Client: The target is a KTSC domain-containing protein from the Bacteroidota/Chlorobiota group: MSKEVDSYKLGNIQVIISETDDPNKFNVDCNDGTYHSEFTVRKYEYENYKRHMNQKIKNGYKAQYEEESGDSDNA

The starting nanobody, numbered sequentially, is: QVQLVESGGGLVQAGGSLRLSCAASGYISSDSILGWYRQAPGKERELVAGINLLLQMRYYADSVKGRFTISRDNAKNTVYLQMNSLKPEDTAVYYCAAKNVSSKRYDYWGQGTQVTVSS

A model of the two together, with the target as the first chain:
């Protein structure tokens, strides 16, 4: 259905970028074999701020593992 | 600057249910985690449940799994904690908190709402 635009890895995270029905948005599919997530980004954001988008993805995965382990610094 | 306001606490008998709400004012970025902590008298504050907004994934403390459910209204800056099958040991002040996924520290905290479960 959706047309793949880009595919790459961030460490163990497989990232697939594809078109959506919205001409101004891409779909971002992330999967590290344990956690699978999909969300949309504006094309401008992907095209011009890809490094920041990828850092948010990496940080999100790190945070998920930290919260699951109970390794939060707060109380 | 974000402000978090909890509501829905109260007194309930064991086996009962309560639904807590956390209304956020201000901007919550898509790379945020929203969570619920609780603190009982004489105990350290502990994580209860959280939702990773970027990955749209939830997590729960072992002590509440199967009984509590965290959810979010996508149209609102509001997070809910549905608490079922309540036990006296769930008695605590419940706090809503928020952080960015890049941080190990929750930087925004509500003032808390009391939940008291009587036997």
């Amino acid at each position: 259905m959706s047309k793949e635009v880009d595919s790459y890895k961030l460490g163990n995270i497989q990232v697939i970028i594809s078109e959506t029905d919205d001409p101004n948005k891409f779909n971002v599919d992330c999967n590290d074999g344990t956690y699978h997530s999909e969300f949309t980004v504006r094309k401008y954001e992907y095209e011009n701020y890809k490094r920041h988008m990828n850092q948010k993805i990496k940080n999100g995965y790190k945070a998920q593992y930290e919260e699951e382990s109970g390794d939060s610094d707060n109380a | 600057q974000v402000q978090l306001v909890e509501s829905g606490g109260g007194l309930v008998q064991a086996g009962g249910s309560l639904r807590l709400s956390c209304a956020a004012s201000g901007y919550i970025s898509s790379d945020s985690i929203l969570g619920w902590y609780r603190q009982a008298p004489g105990k350290e504050r502990e994580l209860v449940a959280g939702i990773n907004l970027l990955l749209q994934m939830r997590y729960y403390a072992d002590s509440v799994k199967g009984r509590f459910t965290i959810s979010r209204d996508n149209a609102k800056n509001t997070v809910y904690l549905q608490m079922n099958s309540l036990k006296p040991e769930d008695t605590a002040v419940y706090y809503c908190a928020a952080k960015n996924v890049s941080s190990k520290r929750y930087d925004y905290w509500g003032q808390g709402t009391q939940v008291t479960v009587s036997s």

Consultant: Every structure and binding outcome here is a prediction from modelled complexes, not a measurement.

Client: What does N52D do? In CDR2, the binder's N52 hydrogen-bonds to the backbone of target G60.

Consultant: It is predicted to be severely damaging, and no reliable binding pose emerges. Asparagine can donate a hydrogen bond to a backbone carbonyl, which aspartate probably cannot replace.

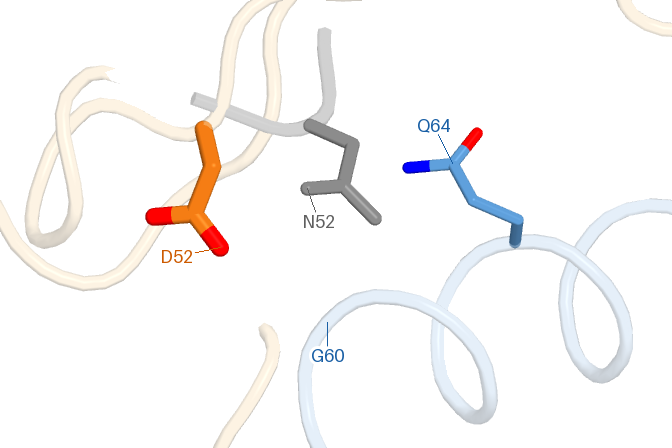
Binder change N52D near target G60 and Q64, with the old side chain gray, the new one orange and target residues blue. Only one of the repeated predictions is pictured each time, with dashes for its possible hydrogen bonds; some don't hold up in repeat predictions, and the text doesn't count them.

Client: What about R58N with K99R? R58 grazes target Q64, while K99 in CDR3 forms a salt bridge with target E67.

Consultant: The pair is predicted to stabilize the complex greatly and becomes the current lead. R99 bridges to target E66 and E67 and rests against A63, while N58 stays peripheral. Arginine's broad charged group may suit this acidic patch, but neither change can be credited alone.

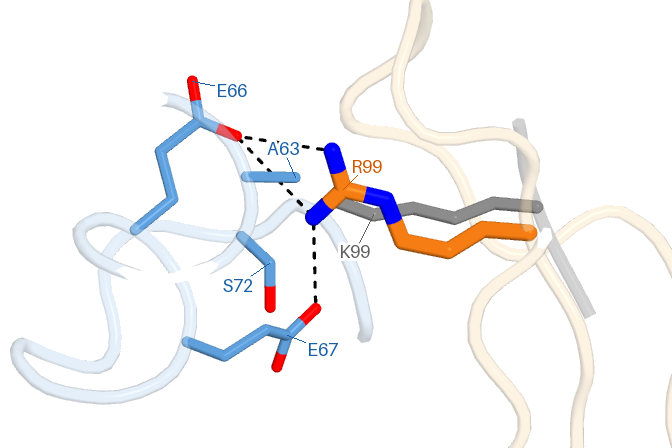
K99R with target A63, E66, E67 and S72.

Client: Suppose N52D comes with K104G? N52 now bonds to target G60 and Q64, and K104 contacts target E66, D71 and D73.

Consultant: That is expected to hurt badly, leaving no dependable pose. N52D could explain this by itself, so the effect of K104G is unclear.

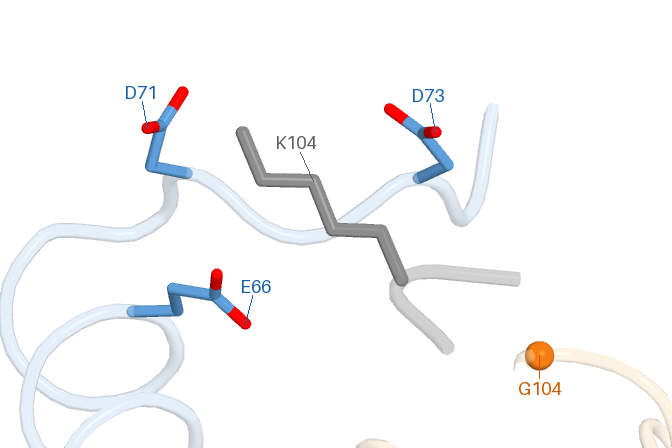
K104G overlaid on the lead's pose, with target E66, D71 and D73.

Client: And L55F? L55 makes a backbone hydrogen bond to target S37 and nestles against S37, G60 and Y61.

Consultant: The change is computed to be highly unfavorable, with no credible pose. An aromatic ring is probably too bulky for this space between the target's strand and helix.

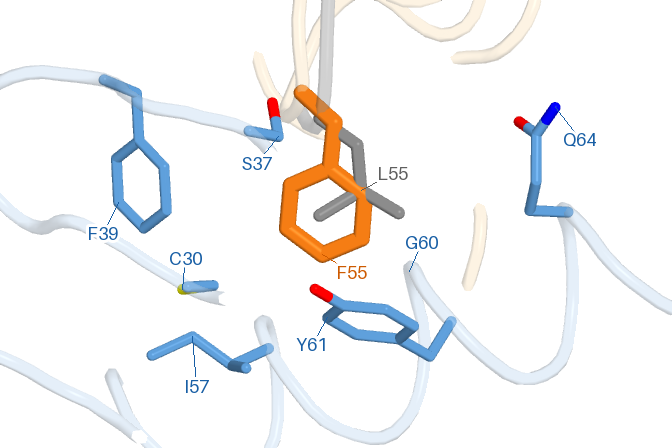
L55F amid target C30, S37, F39, I57, G60, Y61 and Q64.

Client: How does R99I fare, given R99's contacts with target A63, E66 and E67?

Consultant: It is predicted to destabilize the complex. I99 has no lasting contact with the target, likely because it is short and uncharged.

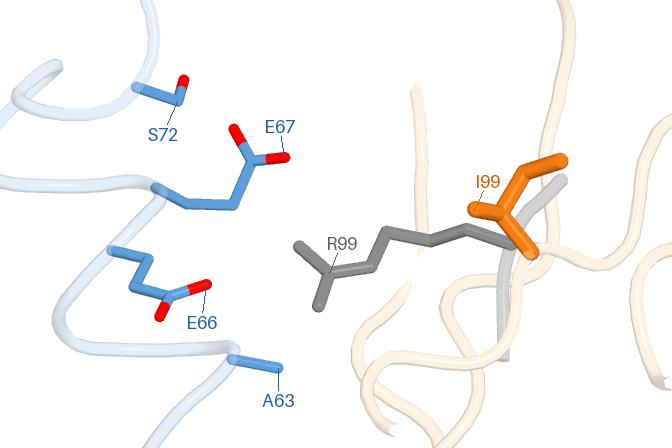
R99I with target A63, E66, E67 and S72.

Client: Take Q56T with R105S. Q56 brushes target S37, E38 and F39, and R105 brushes target D73.

Consultant: Together they are expected to hurt. T56 no longer reaches target F39, S105 loses touch, and binder D31 and R45 give up contacts. Length at these edges may matter, though the changes cannot be separated.

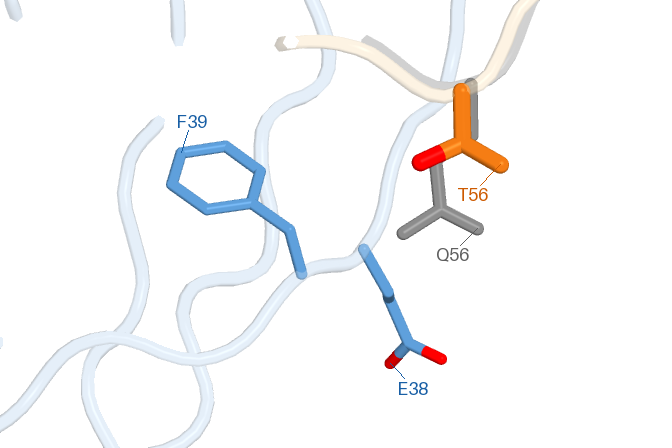
Q56T beside target E38 and F39.

Client: What if Q56E is paired with R99K, altering that same light contact and the salt bridges to target E66 and E67?

Consultant: The combination is computed to be unfavorable, and the binder adopts a different pose. E56 makes no steady contact, while K99 bonds to the backbone of target A63. Repulsion from target E38 or the lost bridges could be responsible.

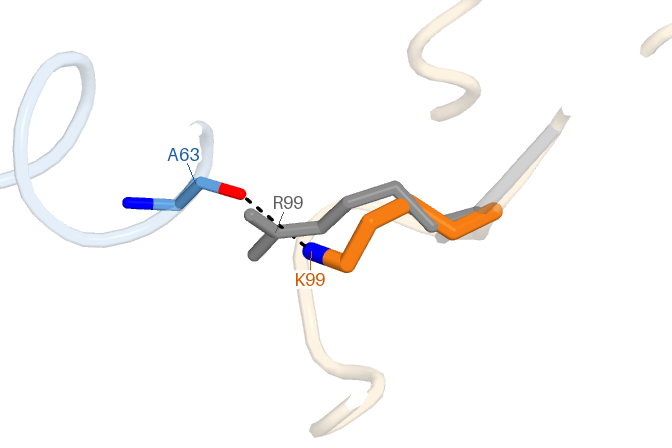
R99K near target A63, with the old binder laid onto the new pose.

Client: What happens with S102L? This CDR3 serine only skims target N59.

Consultant: It is predicted to be advantageous and joins the current lead. L102 still only skims N59, so its own contacts don't explain the gain. Elsewhere, binder S30, Y37 and L54 pick up contacts with target K56, E67 and N59, respectively, as others fade, perhaps through a small readjustment.

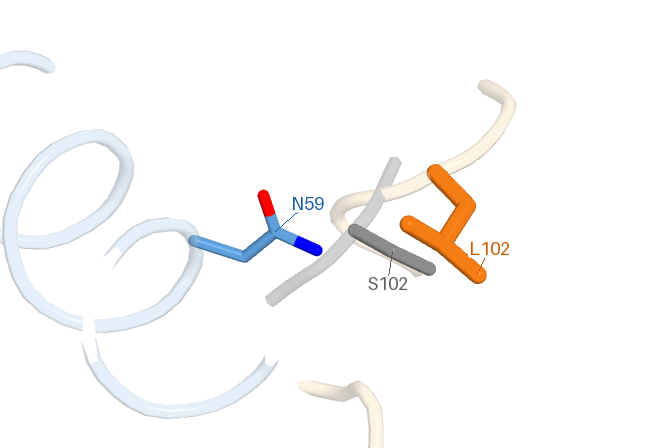
S102L beside target N59.

Client: Consider N52D with R99K. N52 bonds to target G60 and Q64, and R99 now engages target E67 and S72.

Consultant: The pair is predicted to be very damaging, and the model finds no convincing pose. That matches the earlier N52D designs, so it says little about lysine.

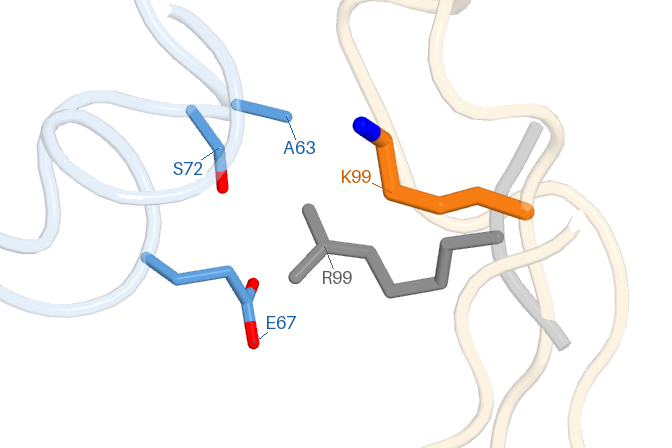
R99K overlaid on the lead's pose, with target A63, E67 and S72.

Client: What about L55I? L55 keeps its backbone bond to target S37 and lies against target I57, G60 and Y61.

Consultant: This change is expected to help, and the current lead takes it on. I55 has the same partners, so the contacts offer no explanation. Its branching may fit the space better or favor a strand-like backbone.

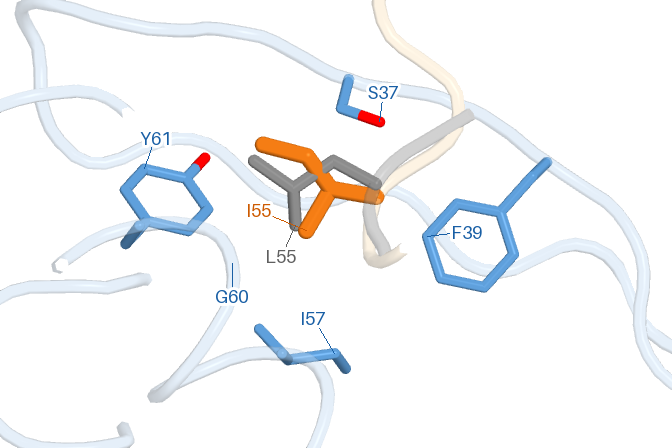
L55I among target S37, F39, I57, G60 and Y61.

Client: And Y59G? The binder's Y59 lies along target Q64, E67 and E68 and hydrogen-bonds to E67.

Consultant: It is predicted to destabilize the complex sharply. Glycine keeps none of those contacts, and binder Y37 stops packing against target E67. Both the ring and its hydroxyl probably contribute.

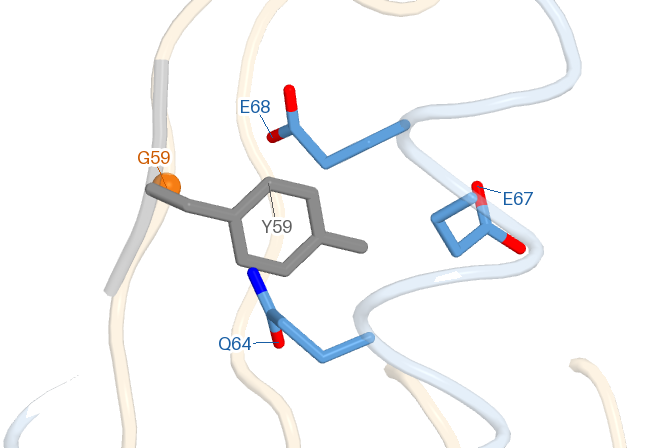
Y59G with target Q64, E67 and E68.

Client: How about Y59W at that same site, together with S30D? In CDR1, S30 hydrogen-bonds to target K56.

Consultant: This design is computed to be strongly unfavorable. D30 hardly reaches target K56, and W59 covers the same residues without the hydrogen bond. Binder Y37 and L47 also lose target E67, although Y106 gains it. The larger ring may disturb that cluster, but either change could contribute.

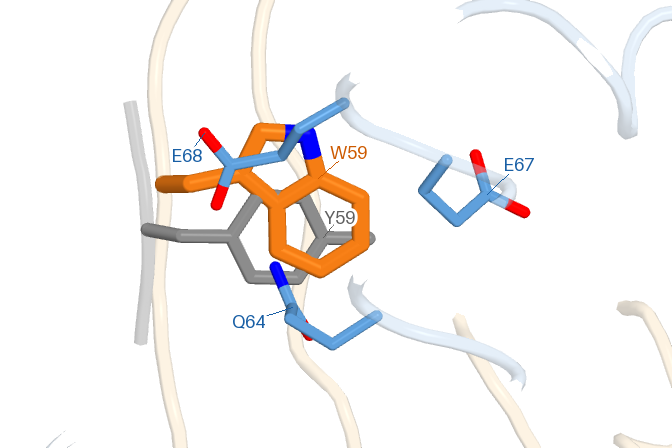
Y59W with target Q64, E67 and E68.

Client: Then what does S30D do alone to the bond with target K56?

Consultant: It is predicted to be tolerated, with about the same result, so the current lead keeps S30. D30 forms a salt bridge with K56, perhaps too exposed to add much. This points to Y59W as the main problem in the previous design.

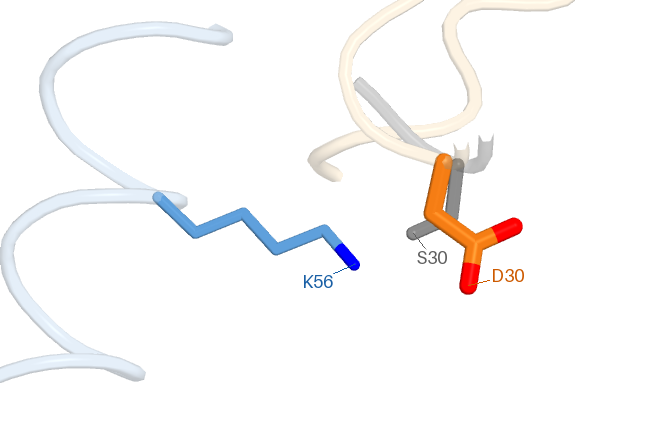
S30D beside target K56.

Client: Take I33L with N52T. I33 in CDR1 sits against target A63 and E67, and N52 bonds to target G60 and Q64.

Consultant: They are expected to hurt severely, with no trustworthy pose. Threonine may be too short to reproduce asparagine's bonds, but I33L could share the blame.

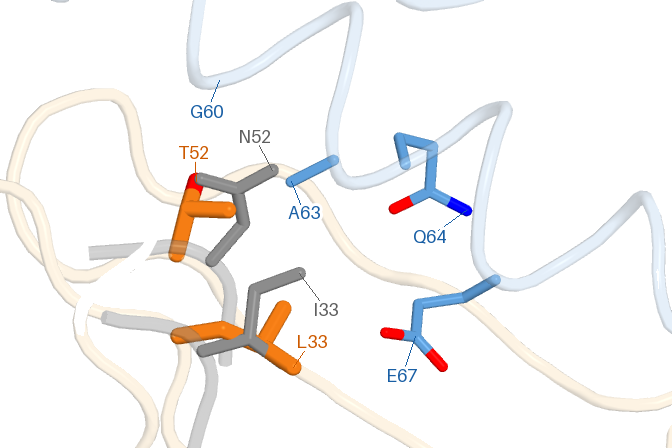
I33L and N52T with target G60, A63, Q64 and E67.

Client: What of I55L with R99K? I55 contacts target S37, I57, G60 and Y61, while R99 engages target E67 and S72.

Consultant: A large destabilization is predicted, and the pose shifts. L55 trades target I57 for Q64, K99 keeps E67 but loses S72, and binder I33 leaves the helix. Leucine already fared worse than isoleucine here, and lysine may add to the cost.

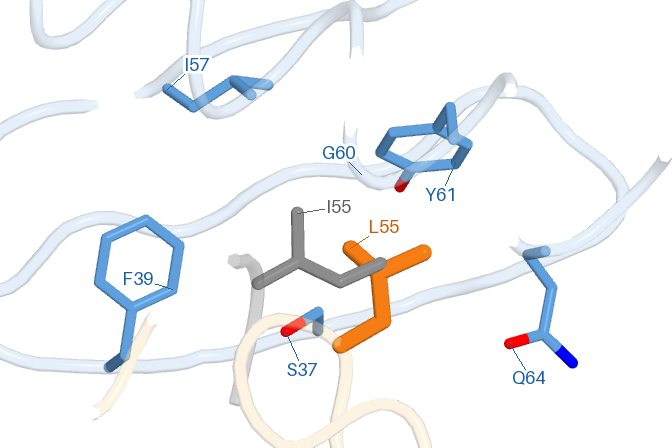
I55L among target S37, F39, I57, G60, Y61 and Q64.

Client: And V101E? This CDR3 valine rests on target A63.

Consultant: It is predicted to be highly damaging. E101 still touches A63 but brings negative charge close to target E66, and binder Y37 and L47 lose their packing on E67. Repulsion is the likely cause.

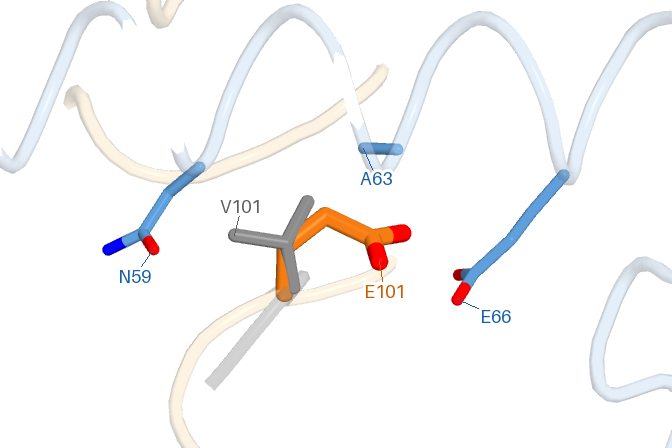
V101E with target N59, A63 and E66.

Client: What about Y59K with K104F? Y59 contacts target Q64, E67 and E68, whereas K104 now just brushes target A75.

Consultant: The pair is computed to be very unfavorable, without a reliable pose. Losing tyrosine plausibly outweighs any attraction between lysine and the glutamates, though K104F is not examined alone.

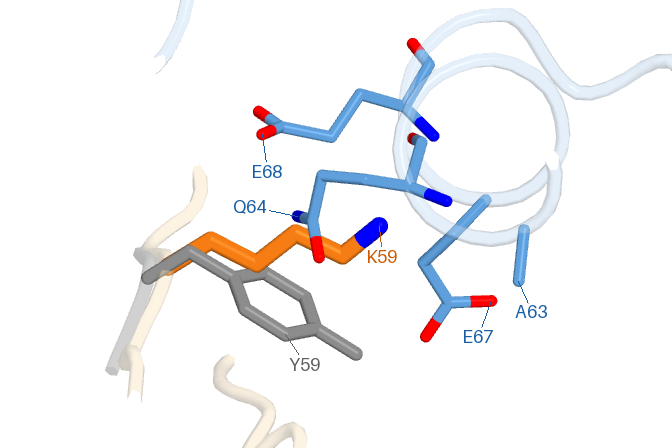
Y59K overlaid on the lead's pose, with target A63, Q64, E67 and E68.

Client: Which design comes out best overall?

Consultant: The one carrying L55I, R58N, K99R and S102L, predicted to bind far better than the start through a confidently modelled interface: QVQLVESGGGLVQAGGSLRLSCAASGYISSDSILGWYRQAPGKERELVAGINLLIQMNYYADSVKGRFTISRDNAKNTVYLQMNSLKPEDTAVYYCAARNVLSKRYDYWGQGTQVTVSS

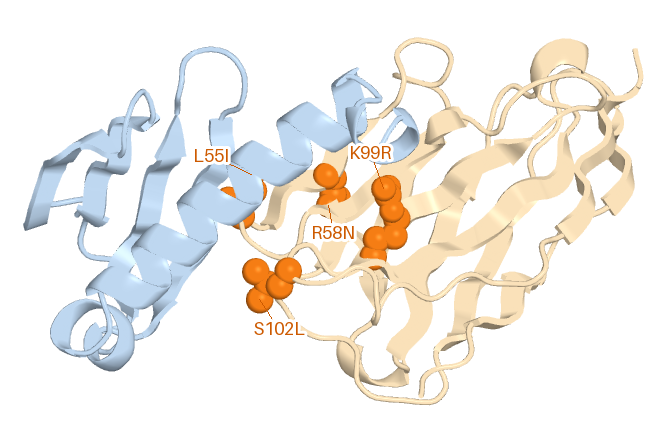
The final complex, with the target pale blue, the binder pale orange and side chains that differ from the start as orange spheres.

Client: So what does this target want from a binder?

Consultant: The predictions favor a close fit along its helix around G60 to E68 and the neighboring strand at S37. In CDR2, they favor asparagine at 52 for bonds to target G60 and Q64, isoleucine at 55 between strand and helix, and tyrosine at 59 to cover the helix and bond to target E67.

That glutamate is a hub, also met by binder I33, Y37, L47 and R99. Position 99 appears to need positive charge, probably arginine, and 101 a small nonpolar side chain against target A63. Leucine beats serine at 102 for unclear reasons, while 30 accepts serine or aspartate.

The predictions argue against acids at binder positions 52 and 101, phenylalanine at 55, isoleucine at 99 and replacing the tyrosine at 59.